Fitting an antibody to a bacterial PIN domain

A protein surface that mixes oily side chains with charged ones poses an awkward chemical problem. Covering the oily parts releases water, which is favorable, but any charge covered along the way needs a new partner. The site considered here, on a bacterial PIN domain-containing protein, is such a mixture, with leucines and phenylalanines lying among lysines, aspartates and glutamines.

Target sequence: MKSYVIDTHALLWFLTKSESLSEKSRKILLQTQSNDIQILISTIVLSEIIYILNKKKIQIDINDFLNLISKSTTYRIVPFDLPVFKEMLNLPNHLEMHDRIIAATSIYYKSPLISKDRELHHLRDLKVVW

The binder is an antibody variable fragment with a heavy chain (HC) and a light chain (LC), each carrying three binding loops, or CDRs.

Starting design: VH: QVQLVQSGAEVKKPGSSVKVSCKASGGKLSFLAIHWVRQAPGQGLEWMGGIVLSDGTTDYNQRFKGRVTITADESTSTAYMELSSLRSEDTAVYYCARWGLISNKPGFVKYWGQGTLVTVSS VL: DIVMTQTPLSLSVTPGQPASISCRSSQSLVGSIFGGSVHWYLQKPGQSPQLLIYFASVRASGVPDRFSGSGSGTDFTLKISRVEAEDVGVYYCMQSLERPPTFGQGTKLEIK

Co-folded model of the target and the binder:
């Protein structure tokens, strides 16, 4: 089973069926419905989604969301823990903190990152898909 | 724990308007969205539209656009549905509903009001 | 609009026996984050509808485990492993993938 790490905006755009999600990313994410791939969701992404939705005055029922994720075989929540933090230290200091953590997660789990962010596309040790 | 309490039954003449209220209480009410679903006698369910209470953003079923107006008063956690130019086929039970998962998108109905019967007869 | 077609429209079941209700959509419901954006409701006599299953297969809080949902694409099923007297009412499926959300026409379940 192939794994991908998803960034905050890509997950939000998939959740809300936004046209901002690229066709390539949408195709990859729809493969979760056939059990061909696993999507890794960092706990930092979960935190960022709640913050973004609150600023947009959009309510998410976090208990329903977590219940749906926990019953899925294709979505997996992964922690920002010490191993991921150590990977983060090898990334450029100029990166925004959340981006740096998410990129580190992708490197640690050896899984390509689904992200539109052009700065992340230029990092040598990071495989980014859009 | 969220409760939705609607205004009482109404009898209306064709051509008039009706305004049904739905007051939300209990649970977390921030950024609440209230949707409206109607059920004609012996018929199925039909989504009419909804409103996000915090910013007044509305979403309407195209079938009712022009006759339905959905409004809200965030300070009282109350939504209102007004249906104009009433016809006999508008006789139905009107439900307010709270959607689950994400408030600004149709998802699933998690909580239902008790329903309001509106009878349109001459 | 996506048409949701339920079969059967009426079902008469001996208590303790299983029941199965189908819901078919006029187009594929693949494309939501959690797969099938199909939800099941029971409307007991004289009551408002109540949520049974959301996203095809996830049981709502407080719903007995004799209720289960399955399906993907265009075909979805609600099953009751052992029907009880309290299960009497009309069952509706609803899709929420596309605007407007739409309901099936309902399946009336009765006890023999």
């Amino acid at each position: 089973m192939k794994s991908y790490v998803i960034d905050t905006h890509a997950l939000l755009w998939f959740l809300t069926k936004s046209e901002s999600l690229s066709e390539k990313s949408r195709k990859i994410l729809l493969q979760t419905q056939s059990n061909d791939i696993q999507i890794l969701i960092s706990t930092i992404v979960l935190s960022e989604i709640i913050y973004i939705l609150n600023k947009k005055k959009i309510q998410i029922d976090i208990n329903d969301f977590l219940n749906l994720i926990s019953k899925s075989t294709t979505y997996r929540i992964v922690p920002f823990d010490l191993p991921v933090f150590k990977e983060m230290l090898n990334l450029p200091n100029h990166l925004e903190m959340h981006d740096r953590i998410i990129a580190a997660t992708s490197i640690y789990y050896k899984s390509p990152l689904i992200s539109k962010d052009r700065e992340l596309h230029h990092l040598r040790d990071l495989k980014v898909v859009w | 724990q969220v409760q939705l309490v609607q205004s009482g039954a109404e009898v209306k003449k064709p051509g008039s308007s009706v305004k049904v209220s739905c007051k939300a209480s209990g649970g977390k009410l921030s950024f609440l969205a209230i949707h409206w679903v109607r059920q004609a006698p012996g018929q199925g369910l039909e989504w009419m539209g909804g409103i996000v209470l915090s910013d007044g953003t509305t979403d309407y079923n195209q079938r009712f656009k022009g006759r339905v107006t959905i409004t809200a008063d965030e300070s009282t956690s109350t939504a209102y549905m007004e249906l104009s130019s009433l016809r006999s086929e508008d006789t139905a039970v009107y439900y307010c509903a709270r959607w689950g998962l994400i408030s600004n998108k149709p998802g699933f109905v998690k909580y239902w009001g008790q329903g309001t019967l509106v009878t349109v007869s001459s | 609009d996506i048409v949701m077609t339920q079969t059967p429209l009426s079902l008469s079941v001996t208590p303790g026996q299983p029941a199965s209700i189908s819901c078919r959509s006029s187009q594929s419901l693949v494309g939501s984050i959690f797969g099938g954006s199909v939800h099941w409701y029971l409307q007991k006599p004289g009551q408002s509808p109540q949520l049974l299953i959301y996203f095809a297969s996830v049981r709502a809080s407080g719903v007995p485990d004799r209720f289960s949902g399955s399906g993907s694409g265009t075909d979805f099923t609600l099953k009751i492993s052992r029907v009880e007297a309290e299960d009497v009412g009309v069952y509706y499926c609803m899709q929420s993938l596309e605007r407007p959300p739409t309901f099936g026409q309902g399946t009336k379940l009765e006890i023999k």

Binder residues are marked HC or LC, and unmarked residues belong to the target. Numbering is sequential along each chain, with no antibody scheme applied. All structures and binding effects here are computed rather than measured, so they may be mistaken. Each mutant is made from, and compared with, the best design so far, initially the starting design.

What happens when HC p.Arg98Lys in CDR-H3 is paired with LC p.Ser32Thr in CDR-L1?

Prediction: binding is about as likely as before. HC Lys98 gives up the arginine's hydrogen bond to Gln59, while LC Thr32 keeps the bond from its backbone to Gln33. Elsewhere, LC Glu98 gains a salt bridge to Lys17, which may compensate. Neither substitution is kept.

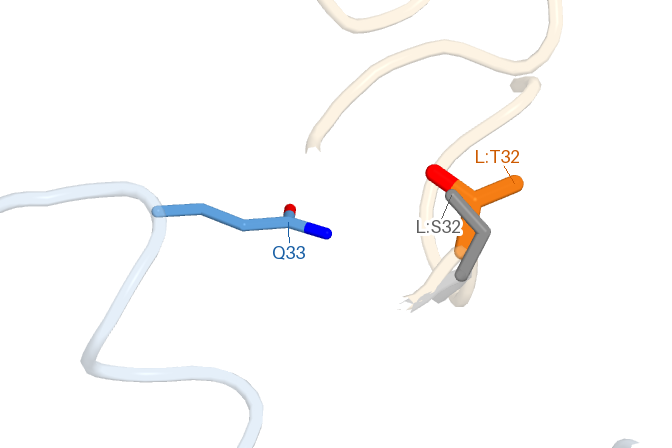
LC p.Ser32Thr beside Gln33, with the old side chain in gray, the new one in orange and the target in blue. Throughout, dashed lines are the polar contacts of just the one model drawn; a bond that most other predictions lack is treated as absent in the text.

How does HC p.Leu101Asp, in CDR-H3, fare?

Prediction: a large loss. HC Leu101 rests against Asp64, Phe65 and Leu68 on a target helix and pairs its backbone with that of Asp61. The model finds no reliable placement for the mutant, probably because a carboxylate is costly to bury beside hydrophobic residues and is repelled by the nearby aspartates.

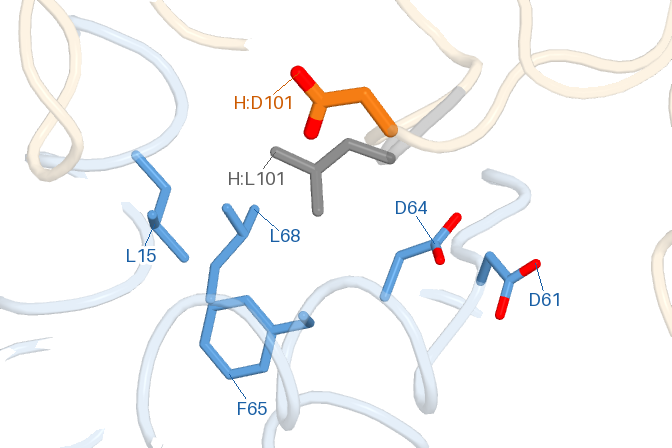
HC p.Leu101Asp with target residues Asp61, Asp64, Phe65 and Leu68.

What about HC p.Ser103Val with HC p.Phe108Arg, both in CDR-H3?

Prediction: this mutant is far less likely to bind. HC Ser103 normally hydrogen bonds to the Gln59 backbone through both its own backbone and its hydroxyl, while HC Phe108 only grazes Asp64. Valine lacks that hydroxyl and arginine adds charge, but the resulting complex is too uncertain to interpret, and neither change can be blamed alone.

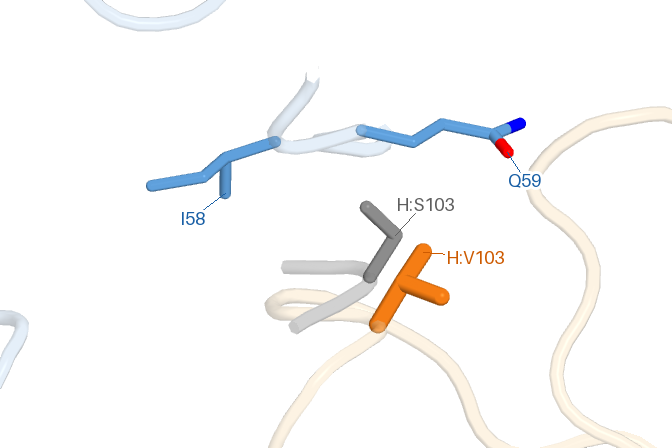
HC p.Ser103Val next to target Ile58 and Gln59.

Does HC p.Lys105Val, in the same loop, make a difference?

Prediction: essentially none. Valine leans on Thr16 as lysine does, suggesting that this contact needs no positive charge. The design keeps its lysine.

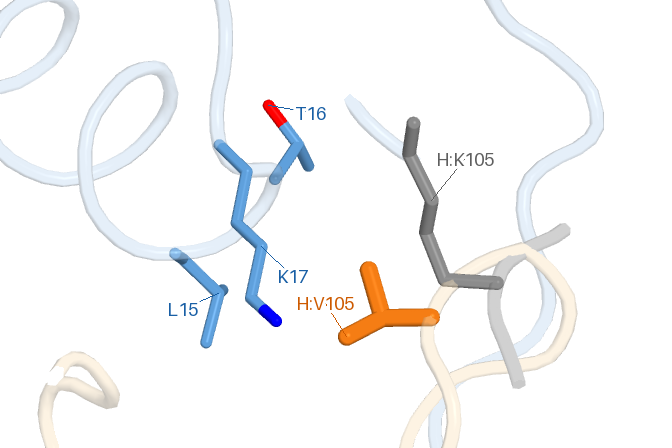
HC p.Lys105Val alongside target Leu15, Thr16 and Lys17.

What does HC p.Ile102Asn do to the middle of CDR-H3?

Prediction: binding becomes less likely. Isoleucine nestles among Leu15, Leu53 and Ile58, whereas asparagine touches only Ile60, and the neighboring HC Ser103 loses its side-chain bond to the Gln59 backbone. A polar amide seems a poor match for this oily patch, despite its similar size.

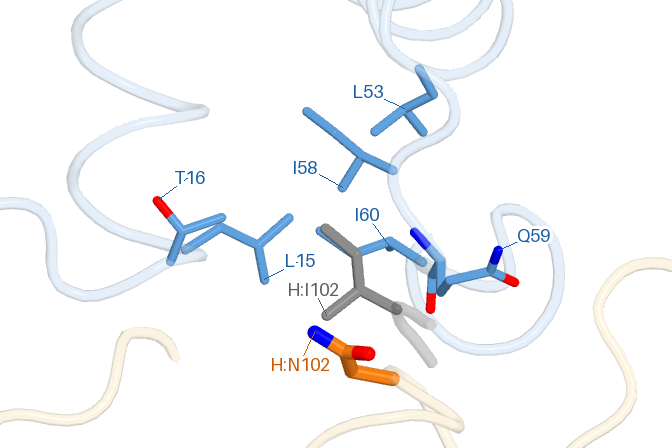
HC p.Ile102Asn among target Leu15, Leu53, Ile58 and Ile60.

How does CDR-L1 respond to LC p.Ile33Asp?

Prediction: a loss. LC Ile33 lies against Phe14, Leu15 and Tyr75, and its backbone bonds to Tyr75. Aspartate trades all of this for a bond from its backbone to Gln33. The likely cost is that a short, charged side chain cannot cover this nonpolar surface.

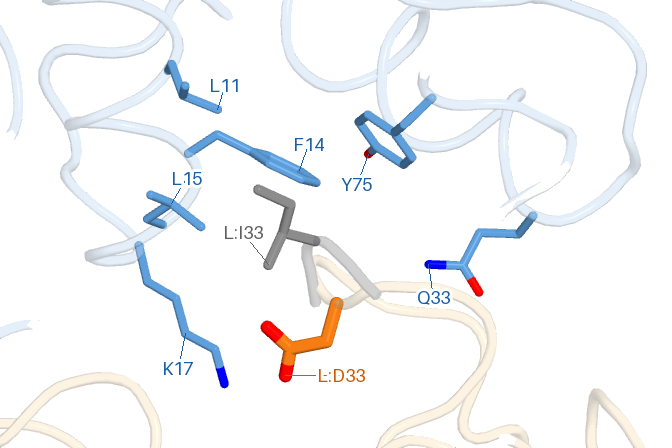
LC p.Ile33Asp with target Phe14, Leu15, Gln33 and Tyr75.

What if HC p.Ile102Asn is combined with LC p.Phe55Leu in CDR-L2?

Prediction: the pair is much less likely to bind, and the model cannot settle on a complex. The changes affect both the heavy chain's hold on Leu15, Leu53 and Ile58 and the aromatic contact with Leu68. Because the asparagine alone costs less, removing the LC Phe55 ring appears to add to the damage.

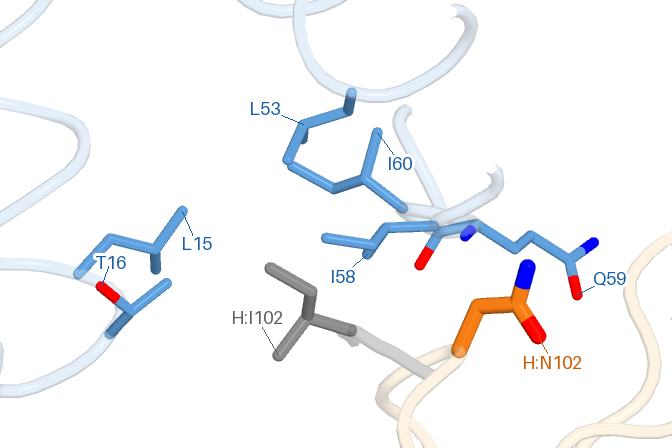
HC p.Ile102Asn, overlaid on the earlier design's pose, near target Leu15, Leu53 and Ile58.

What comes of adding a hydroxyl in CDR-H1 with HC p.Phe31Tyr?

Prediction: no appreciable change. Tyrosine still lies against Lys57 and Gln59, but it hydrogen bonds to Asn54 where phenylalanine packs against Asn54 and Ile58. The exchange looks even, and phenylalanine stays.

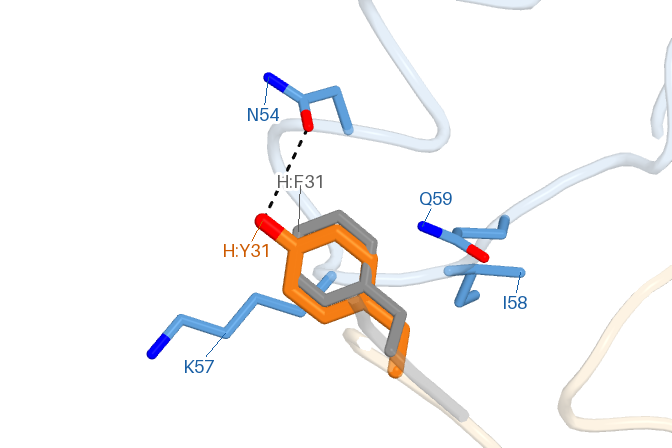
HC p.Phe31Tyr beside target Asn54, Lys57, Ile58 and Gln59.

How do LC p.Ser32Arg and LC p.Ile33Val perform together in CDR-L1?

Prediction: the mutant is less likely to bind. Arginine reaches Lys17, but the backbone bond to Gln33 disappears. The smaller valine retains Leu15 and the hydrogen bond to Tyr75, yet no longer packs against Phe14 or Tyr75. Thinner hydrophobic coverage is a plausible cause, although either substitution could contribute.

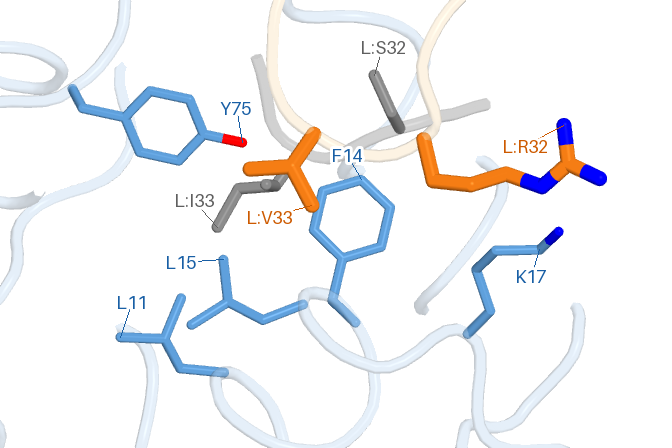
LC p.Ser32Arg and LC p.Ile33Val with target Phe14, Leu15, Lys17 and Tyr75.

And LC p.Ile33Arg with LC p.Phe34Arg, in that same loop?

Prediction: a steep loss, with no trustworthy bound structure. The original pair spans a hydrophobic surface, LC Ile33 covering Phe14, Leu15 and Tyr75, and LC Phe34 covering Phe65, Leu68 and Ile69. Arginines would presumably have to shed water there without finding countercharges.

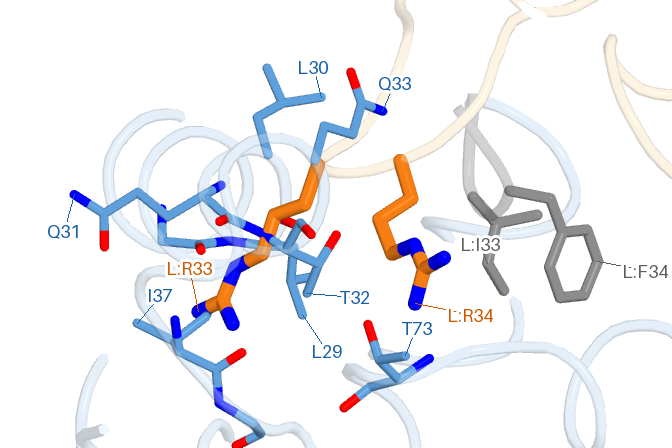
LC p.Ile33Arg and LC p.Phe34Arg, overlaid on the earlier design's pose, with target residues including Leu30, Thr32 and Gln33.

What is the effect of LC p.Ser32Tyr on its own?

Prediction: a gain. Tyrosine preserves the backbone bond to Gln33, lays its ring against Leu15 and Lys17, and hydrogen bonds to the Leu15 backbone. Serine and threonine also carry hydroxyls, so the advantage probably comes from the ring's reach and surface. This mutant becomes the best design so far.

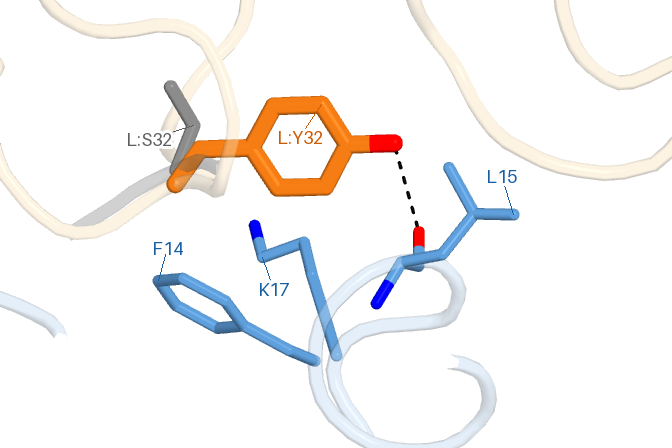
LC p.Ser32Tyr near target Phe14, Leu15 and Lys17.

Does LC p.Phe55Ile, in CDR-L2, alter the picture?

Prediction: binding is less likely. Both side chains touch Leu68, so the contacts alone do not explain the drop. A flat ring may fit better than a branched chain, which would agree with the earlier leucine mutant. Phenylalanine is retained.

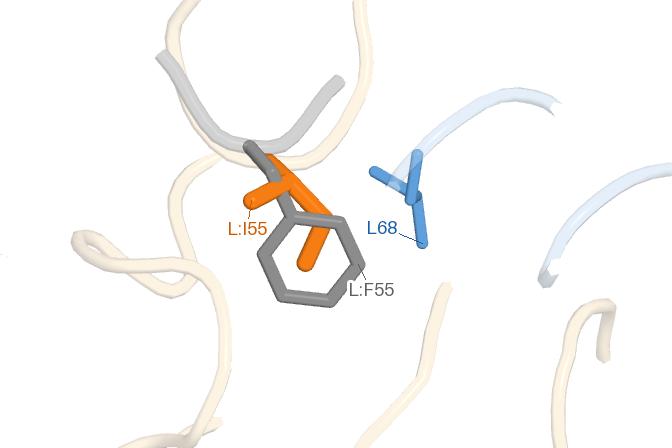
LC p.Phe55Ile beside target Leu68.

What follows from HC p.Phe108Arg in CDR-H3 plus the framework substitution LC p.Tyr54Phe?

Prediction: a large loss, leaving the binding arrangement unresolved. In the best design so far, HC Phe108 rests on Asp64, while LC Tyr54 touches Leu68 and hydrogen bonds to Asn67. Phenylalanine cannot make that bond, and arginine evidently offers no rescue despite the nearby aspartate. Both mutants carrying this arginine fare badly, but it is never tested alone.

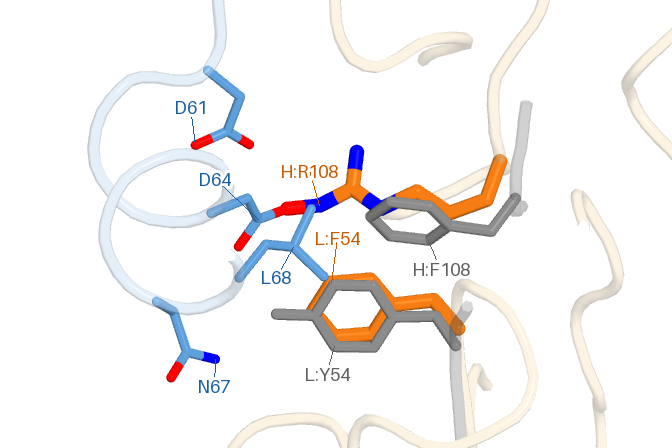
HC p.Phe108Arg and LC p.Tyr54Phe with target Asp61, Asp64, Asn67 and Leu68.

How about HC p.Phe108Tyr in CDR-H3 with LC p.Ala60Tyr in CDR-L2?

Prediction: this combination is more likely to bind. HC Tyr108 keeps the contact with Asp64 and adds a hydrogen bond to it, and LC Tyr60 reaches the same residue, where alanine has no stable contact. HC Arg98 also gains a salt bridge to Asp61, although the backbones of HC Lys28 and HC Leu101 lose bonds to Gln59 and Asp64, respectively. Enclosing a carboxylate while supplying a donor plausibly helps, but the credit cannot be divided. Both substitutions carry forward.

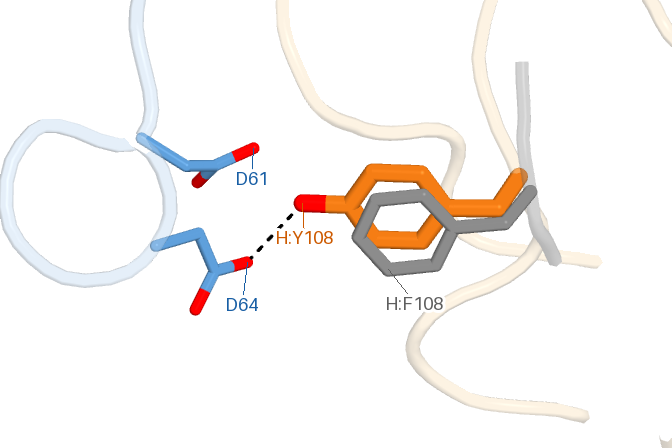
HC p.Phe108Tyr next to target Asp61 and Asp64.

What does HC p.Trp99Met do near the base of CDR-H3?

Prediction: a gain, and methionine is kept. Either residue only brushes Asp61, so direct contact does not account for it. Elsewhere, HC Lys28 and HC Ser103 regain contacts with Gln59 and HC Asn104 meets Ile58, while HC Lys105 and HC Pro106 let go of Thr16 and Lys17. A smaller, flexible side chain may let the loop settle differently.

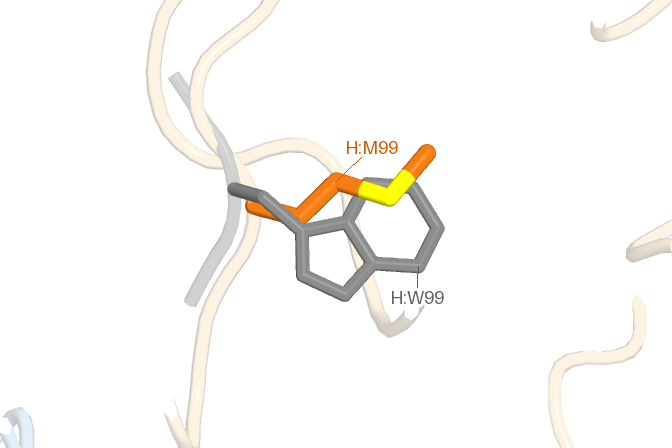
A close-up of HC p.Trp99Met, with no target residue near enough to be drawn.

The best design overall combines LC p.Ser32Tyr, LC p.Ala60Tyr, HC p.Phe108Tyr and HC p.Trp99Met. By the model, it is far more likely to bind than the starting design, and its interface is predicted with confidence.

Final design: VH: QVQLVQSGAEVKKPGSSVKVSCKASGGKLSFLAIHWVRQAPGQGLEWMGGIVLSDGTTDYNQRFKGRVTITADESTSTAYMELSSLRSEDTAVYYCARMGLISNKPGYVKYWGQGTLVTVSS VL: DIVMTQTPLSLSVTPGQPASISCRSSQSLVGYIFGGSVHWYLQKPGQSPQLLIYFASVRYSGVPDRFSGSGSGTDFTLKISRVEAEDVGVYYCMQSLERPPTFGQGTKLEIK

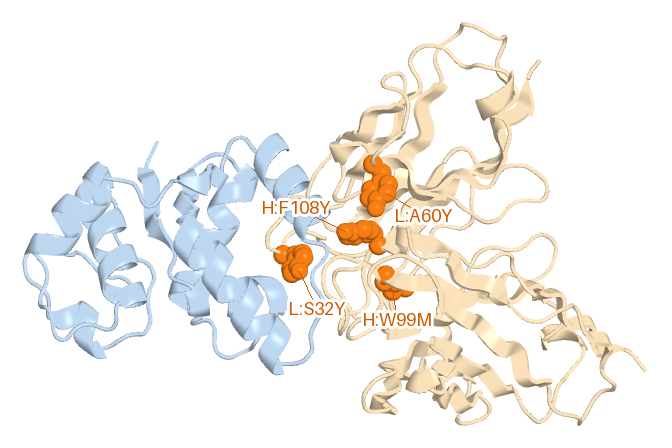
The final complex, with the target pale blue, the binder pale orange and side chains that differ from the start as orange spheres.

For this target, the predictions favor a hydrophobic center. HC Leu101, HC Ile102, LC Ile33 and LC Phe34 cover the surface around Phe14, Leu15, Phe65 and Tyr75, with an aromatic ring at LC position 55 against Leu68. Around that center they favor polar partners: HC Ser103 along the Gln59 backbone, HC Arg98 and HC Lys110 at the target's aspartates, and LC Tyr54 at Asn67. Tyrosine suits LC position 32, where it both packs and hydrogen bonds, and the pair HC Tyr108 and LC Tyr60 suits Asp64. Methionine is preferred to tryptophan at HC position 99, while HC positions 31 and 105 tolerate the alternatives tried. The changes to avoid, by the model, are charged or polar side chains in the oily center, loss of the LC Phe55 ring and, less certainly, arginine at HC position 108.